Scientist: The target is holo-[acyl-carrier-protein] synthase: MAIIGLGTDIVEIARIEGVVERSGERLAKRILSELEWEQYQQHEKPVRFLAKRFAVKEAAAKALGTGIRNGLAFNQFEVVNDALGKPILRLYGAAAALAQQLGATSLHVTLADERRYACATVILER

The starting minibinder is: DNENIVKFRVTVTFKDKNGKEKTRVADLVVDEKERSAYISLDDFSDDFDGLEDIFLLINVQVFLFLHRFFRGEGDYDFDFGKPVKLKFERV

In silico complex, binder last:
Amino acid sequence: MAIIGLGTDIVEIARIEGVVERSGERLAKRILSELEWEQYQQHEKPVRFLAKRFAVKEAAAKALGTGIRNGLAFNQFEVVNDALGKPILRLYGAAAALAQQLGATSLHVTLADERRYACATVILER
Amino acid sequence: DNENIVKFRVTVTFKDKNGKEKTRVADLVVDEKERSAYISLDDFSDDFDGLEDIFLLINVQVFLFLHRFFRGEGDYDFDFGKPVKLKFERV
Repeated sequence: MAIIGLGTDIVEIARIEGVVERSGERLAKRILSELEWEQYQQHEKPVRFLAKRFAVKEAAAKALGTGIRNGLAFNQFEVVNDALGKPILRLYGAAAALAQQLGATSLHVTLADERRYACATVILER
Repeated sequence: DNENIVKFRVTVTFKDKNGKEKTRVADLVVDEKERSAYISLDDFSDDFDGLEDIFLLINVQVFLFLHRFFRGEGDYDFDFGKPVKLKFERV
């Protein structure tokens, strides 16, 4: 197997909080899928929830080689957590098509967080 | 019981702003089937004040460990040099 894409993203949680304070729900609706939006609205720590999704999705788009642009959008990525907090990343639409075009056979996601920051790393392998 | 979940005790050794060596322990939870992982470093947050690059280096080393783990290469001491060293022990 060989690495064909790598992305990492670090997010300051306070900066996400600032955007939510200024713009209400607009950031969350731009970043989150419908399923994630429902989870966000009920989440005990919604700003941290949003920051983690943002970090994972940005890292995934970077691993695909483009970032969130050029036909990639946040709604083409969906993050599912189990009770232990690990992120499971699903790709849809153009993001899934690009991963297949690149020959990716596996995708790895790592998430770390602490009080002020969340950091995600995504790797595509063949 | 979930046979796809593997857990590691991660011992993190790093130097603070004053050059003093510190050791901290965190739990890494890995899903082998979904190839995903999570580690909380909340207990280290005061140690990261002014040392955010240590948090990033921990993340990179966890990632590199998991890459080798998924390839079946077993335990591996991975050392990026002096600011951070991690030891992974399956629990």

All structures and outcomes here come from computed predictions, not measurements.

For the first trial, would you keep the binder variant S36A+Y38I+F70I or drop it?

Colleague: Drop it; predicted binding suffers. The binder's loop residue S36 hydrogen-bonds to the backbone of target P87, and its helical F70 rests on target H108. Y38, on its third strand, lies against target G85, K86 and L111 and hydrogen-bonds to D113. The mutations remove two hydroxyls and two rings, and the variant has no reliable placement, so blame can't be divided.

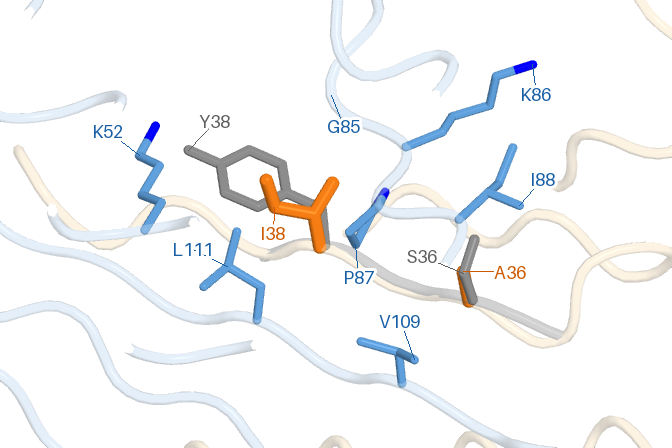
Y38I and S36A near target K86, P87 and L111, with old side chains gray, new ones orange and target residues blue. Dashes in these pictures mark polar contacts in a single prediction; the text goes by what most predictions agree on, which may be fewer bonds.

Scientist: Is binding lower or higher after E52P?

Colleague: Higher, as predicted, so this becomes the running best. In the binder's helix, E52 forms a salt bridge with target R116 and touches Y117. Proline makes no lasting contact here, and binder N59 loses its hydrogen bond to target T121, though binder L66 now meets T110. That hardly explains the gain; proline may stiffen the start of the helix.

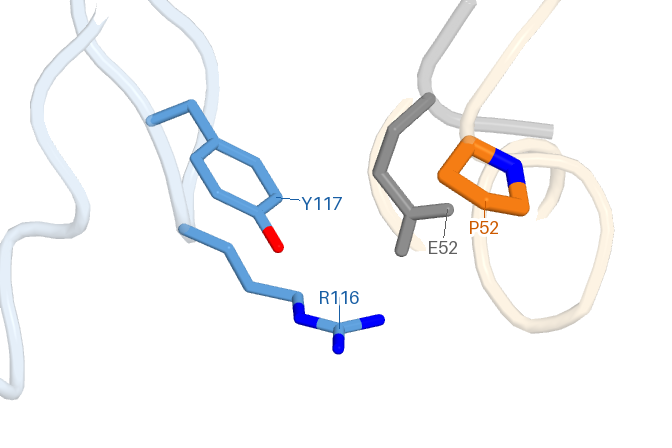
E52P with target R116 and Y117.

Scientist: Can I order N59P without worrying about losing binding?

Colleague: No, predicted binding drops sharply. Binder N59 sits mid-helix against target C119. Proline lacks the backbone NH that a helix needs there, so it probably distorts this one, and no dependable complex emerges.

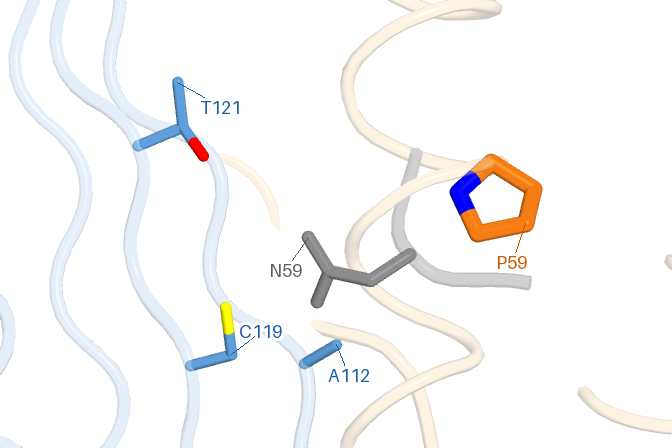
N59P laid onto the earlier design's pose, with target A112, C119 and T121.

Scientist: Is E34R+S36T+F63E favourable for binding?

Colleague: No, the prediction is strongly unfavourable. Binder loop residues E34 and S36 touch target I88 and P87, while helical F63 lies on target L6, T121 and I123. The variant's pose is uncertain. A charge on that largely nonpolar patch could be costly, but the loop mutations may also contribute.

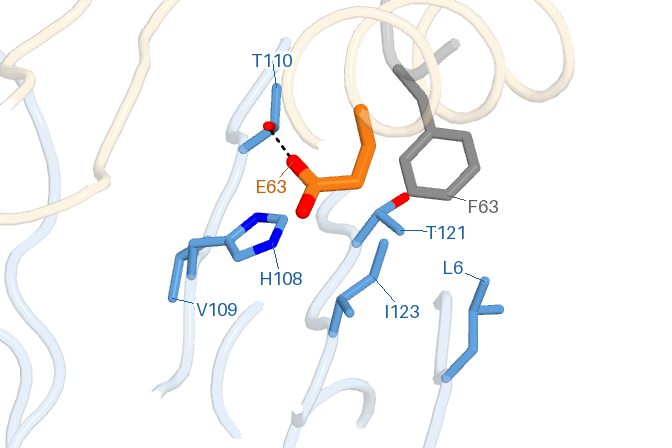
F63E with target L6, T121 and I123.

Scientist: Would you keep Y38R or drop it?

Colleague: Drop it; modelled binding suffers badly. Arginine could in principle pair with target D113, but it gives up the ring lying against L111 and brings positive charge near the target's K86. Either might explain why the binder finds no clear position.

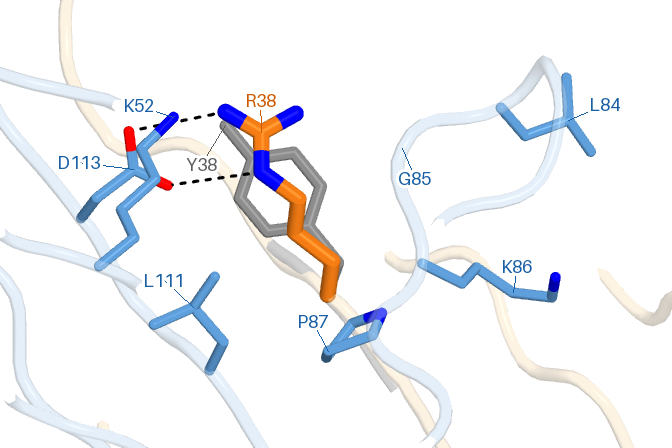
Y38R with target K86, L111 and D113.

Scientist: And is binding lower or higher after Y38H?

Colleague: Lower in the prediction, again without a trustworthy pose. Histidine keeps a ring but is shorter and more polar. I infer that this strand position needs tyrosine's reach to both cover target L111 and hydrogen-bond to D113.

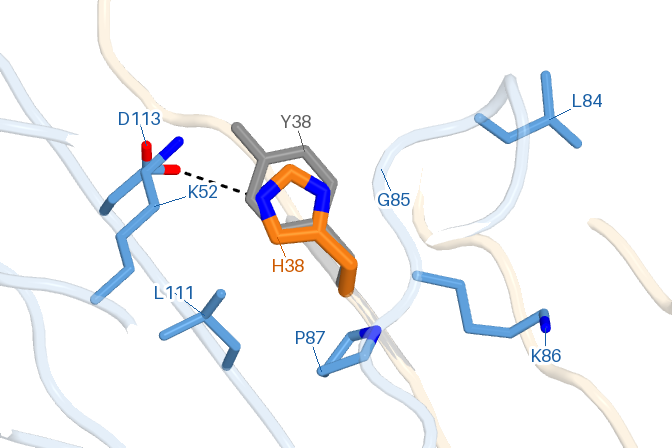
Y38H with target G85, L111 and D113.

Scientist: Can I order V29S+D31S+E34R without risking binding?

Colleague: No, expect a large drop. On the binder's second strand, V29 touches target L84 and K86, and D31 forms a salt bridge with K86, though it also sits near the like-charged D82. Binder E34 touches target I88. Removing two acids and adding arginine near a lysine may be unhelpful, but the placement is too doubtful to tell.

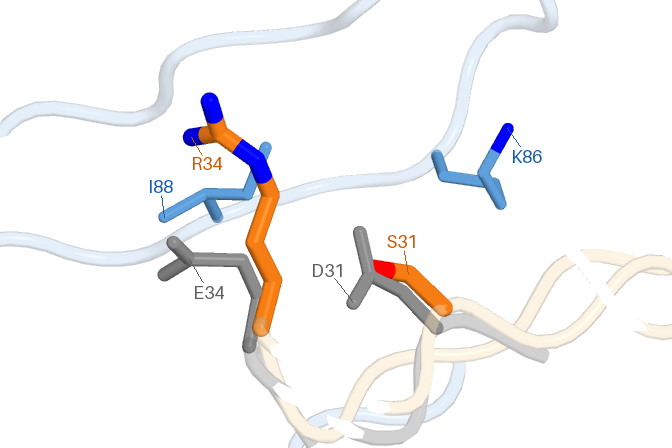
E34R and D31S with target K86 and I88.

Scientist: Would S45E+F55V+L56K be a favourable change?

Colleague: No, it is predicted to be unfavourable. Binder loop residue S45 hydrogen-bonds to target E114 and the backbone of R115. From the helix, F55 spreads over target I10, A112 to E114, Y117 and C119, and L56 also touches I10. No firm pose results. An acid beside E114, a smaller hydrophobic anchor and a charge against I10 are all plausible causes.

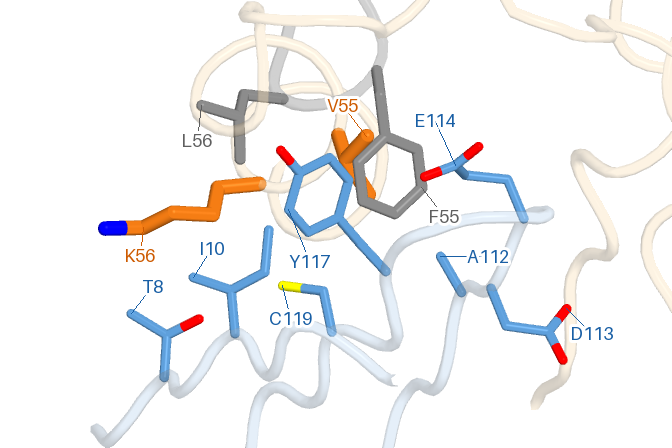
F55V and L56K with target I10, A112, Y117 and C119.

Scientist: What about S45Y alone: keep or drop?

Colleague: Drop it; computed binding falls steeply. The binder's small serine fits close against target E114 and R115. Tyrosine also has a hydroxyl, but at the end of a bulky ring that probably can't fit the same way. The docking becomes unreliable.

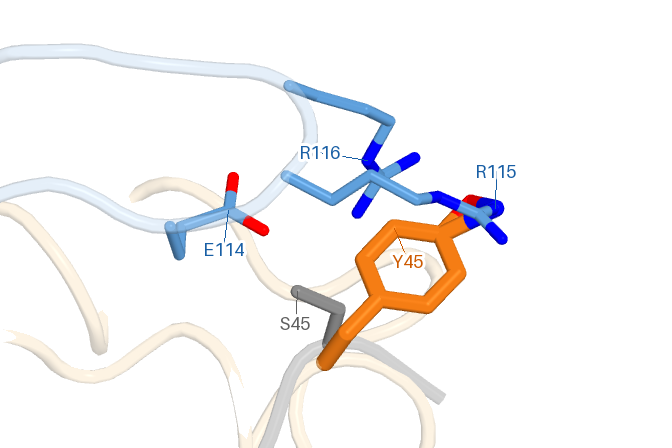
S45Y with target E114, R115 and R116.

Scientist: Does A37V+H67W+F70N make binding lower or higher?

Colleague: Much lower, by prediction. Binder A37 pairs its strand backbone with target V109 and L111, while helical H67 and F70 touch target I3 and H108. Valine and tryptophan might crowd their sites, and asparagine removes a ring. With no credible pose, I can't single one out.

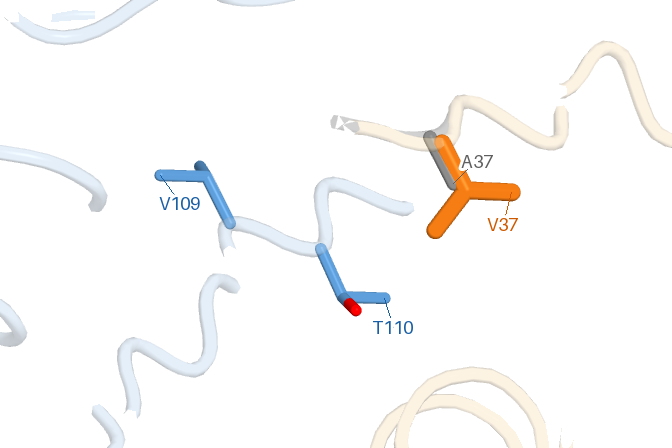
A37V with target V109 and T110.

Scientist: Can I order K22R+L28V+D49E without losing binding?

Colleague: Yes, predicted binding holds about steady, though the running best stays unchanged. Positions 22 and 28, on the binder's second strand, have no persistent target contact before or after. In a binder loop, D49's salt bridge to target R116 becomes simple packing by E49, while binder S40 gains a hydrogen bond to target D113. That salt bridge seems dispensable, or its loss is offset.

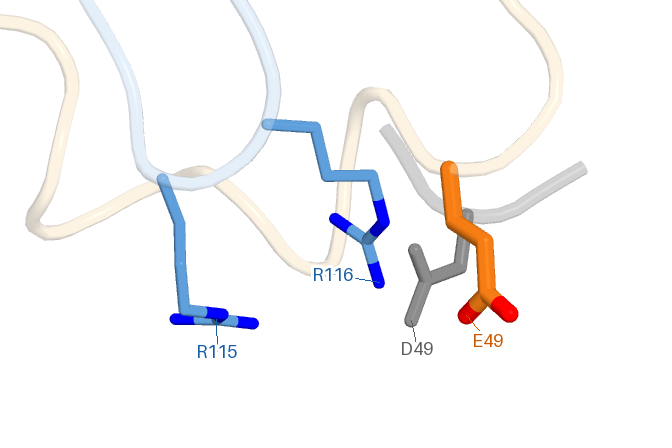
D49E with target R115 and R116.

Scientist: Is R35L+I39Y+F48Q favourable?

Colleague: Yes, favourable in the prediction, and all three join the running best. At binder loop position 35, leucine gives up arginine's hydrogen bond to target H108 and its contact with S106, but still touches H108 and pairs with V109's backbone. On the strand, Y39 keeps isoleucine's backbone bonds to target L111 and D113 and its contact with A112. Loop residue Q48 loses phenylalanine's contact with target E114.

Elsewhere, binder S40 gains hydrogen bonds to target D113, and binder S45 trades its R115 contacts for a backbone bond to E114. Closer pairing along the target's strand may be the benefit, but no single mutation earns the credit.

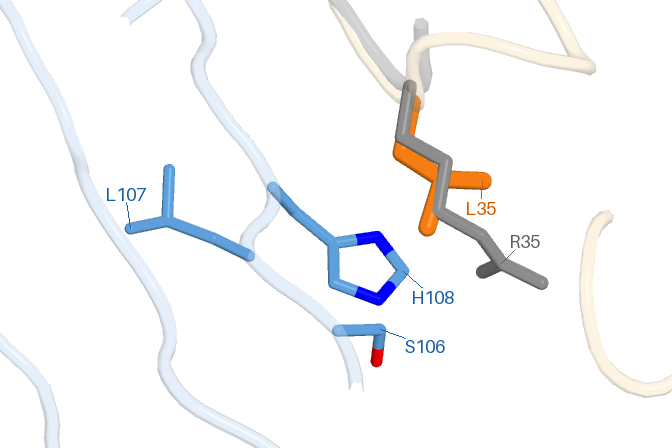
R35L with target S106, L107 and H108.

Scientist: Would you keep or drop the reversion P52E?

Colleague: Drop it; predicted binding is far weaker. Binder P52 now rests on target Y117. Glutamate could restore the salt bridge to target R116, yet no convincing complex forms. Proline is favoured in both backgrounds, which fits a role in shaping the helix start.

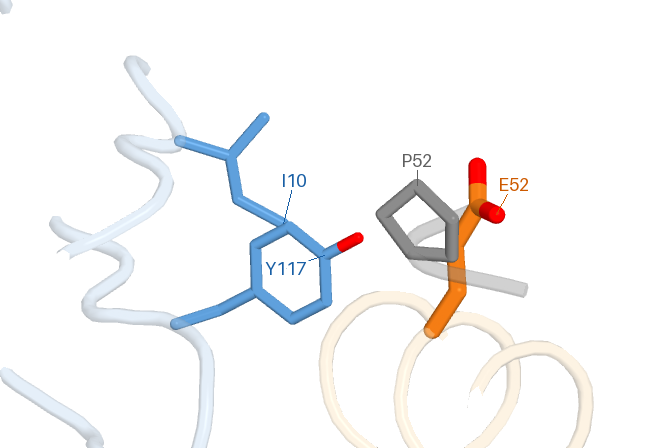
P52E laid onto the earlier design's pose, with target I10 and Y117.

Scientist: Is binding lower or higher with E34Q+L35M+S36G?

Colleague: Lower, as modelled. In this binder loop, Q34 still touches target I88, and M35 keeps the contacts with H108 and V109. G36 only grazes the target, losing serine's hydrogen bond and packing at P87. Binder Y38 also leaves target K86, while binder L56 gains T8. Losing serine and loosening the loop is my suspect, though it isn't tested alone.

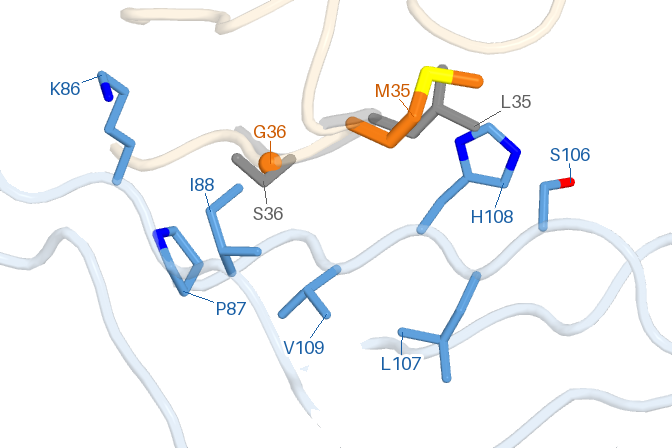
L35M and S36G with target P87, H108 and V109.

Scientist: Can I order S45N without worrying about binding?

Colleague: No, binding is expected to fall a long way. Binder S45 now hydrogen-bonds to target E114 and touches R116. Asparagine can hydrogen-bond too, yet leaves the pose unresolved. As with tyrosine, the loop may have no room for more than serine.

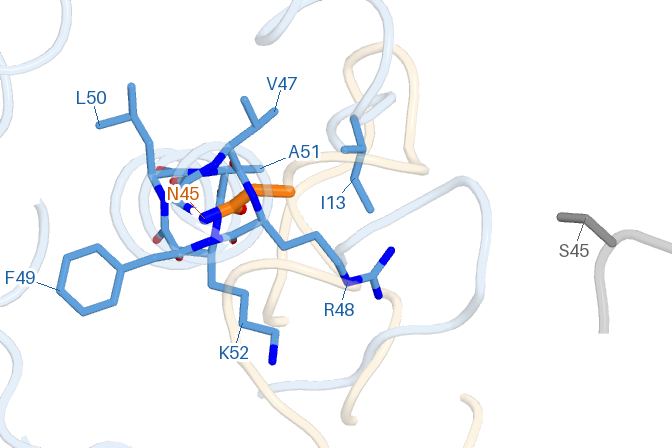
S45N laid onto the earlier design's pose, with target I13, R48, F49 and K52.

Scientist: Is F63M a favourable change?

Colleague: Yes, strongly favourable in the prediction, so it becomes the running best. On the binder's helix, methionine keeps phenylalanine's contacts with target T121 and I123 and adds H108 and T110. Its flexible chain probably fits across these neighbouring strands better than a rigid ring. Binder S36 gains a hydrogen bond to target V109's backbone, and binder L35 shifts its backbone bond from V109 to H108. Binder D31 loses its salt bridge to target K86, evidently an affordable loss.

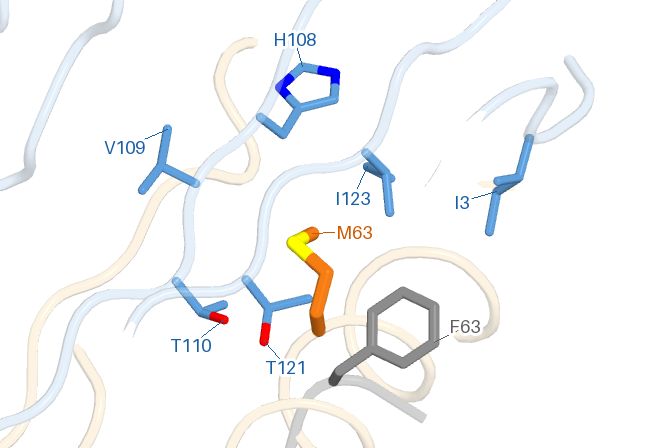
F63M with target H108, T110, T121 and I123.

Scientist: Which design is best overall?

Colleague: The one carrying R35L+I39Y+F48Q+E52P+F63M. It has a confidently modelled interface and is predicted to bind far better than the start: DNENIVKFRVTVTFKDKNGKEKTRVADLVVDEKELSAYYSLDDFSDDQDGLPDIFLLINVQVMLFLHRFFRGEGDYDFDFGKPVKLKFERV

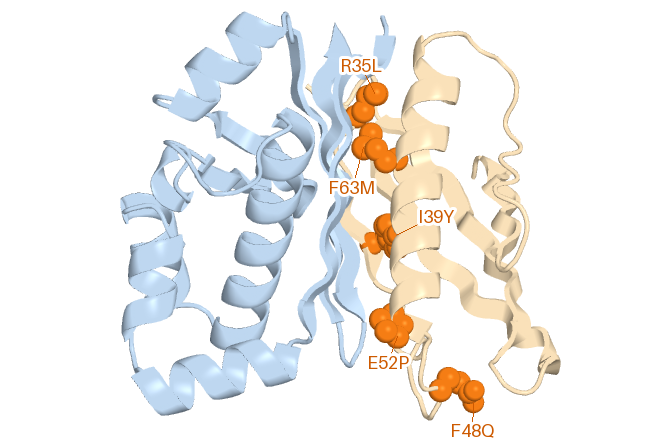
The final complex, with the target pale blue, the binder pale orange and side chains that differ from the start as orange spheres.

Scientist: So what does this target want from a binder?

Colleague: The predictions favour a strand paired with the target's V109 to D113, through the backbones of binder A37, Y39 and L41. Around it, they favour tyrosine at binder position 38, reaching target L111 and D113, and serine at 45, bonding to target E114. The binder's serines at 36 and 40 add hydrogen bonds, though their individual worth is less certain.

They also favour a helix lying across the target's sheet, with proline at binder position 52 and flexible, nonpolar methionine at 63. Binder F55 and L56 cover the patch around target I10 and C119, N59 hydrogen-bonds to target T110 and T121, and H67 and R71 engage target E125.

Avoid proline in mid-helix, larger residues at binder position 45, and arginine or histidine at 38. Charges on the helix's nonpolar face look risky too, though they appear only in combinations. Salt bridges to target K86 and R116 seem to matter less than backbone pairing and a close fit.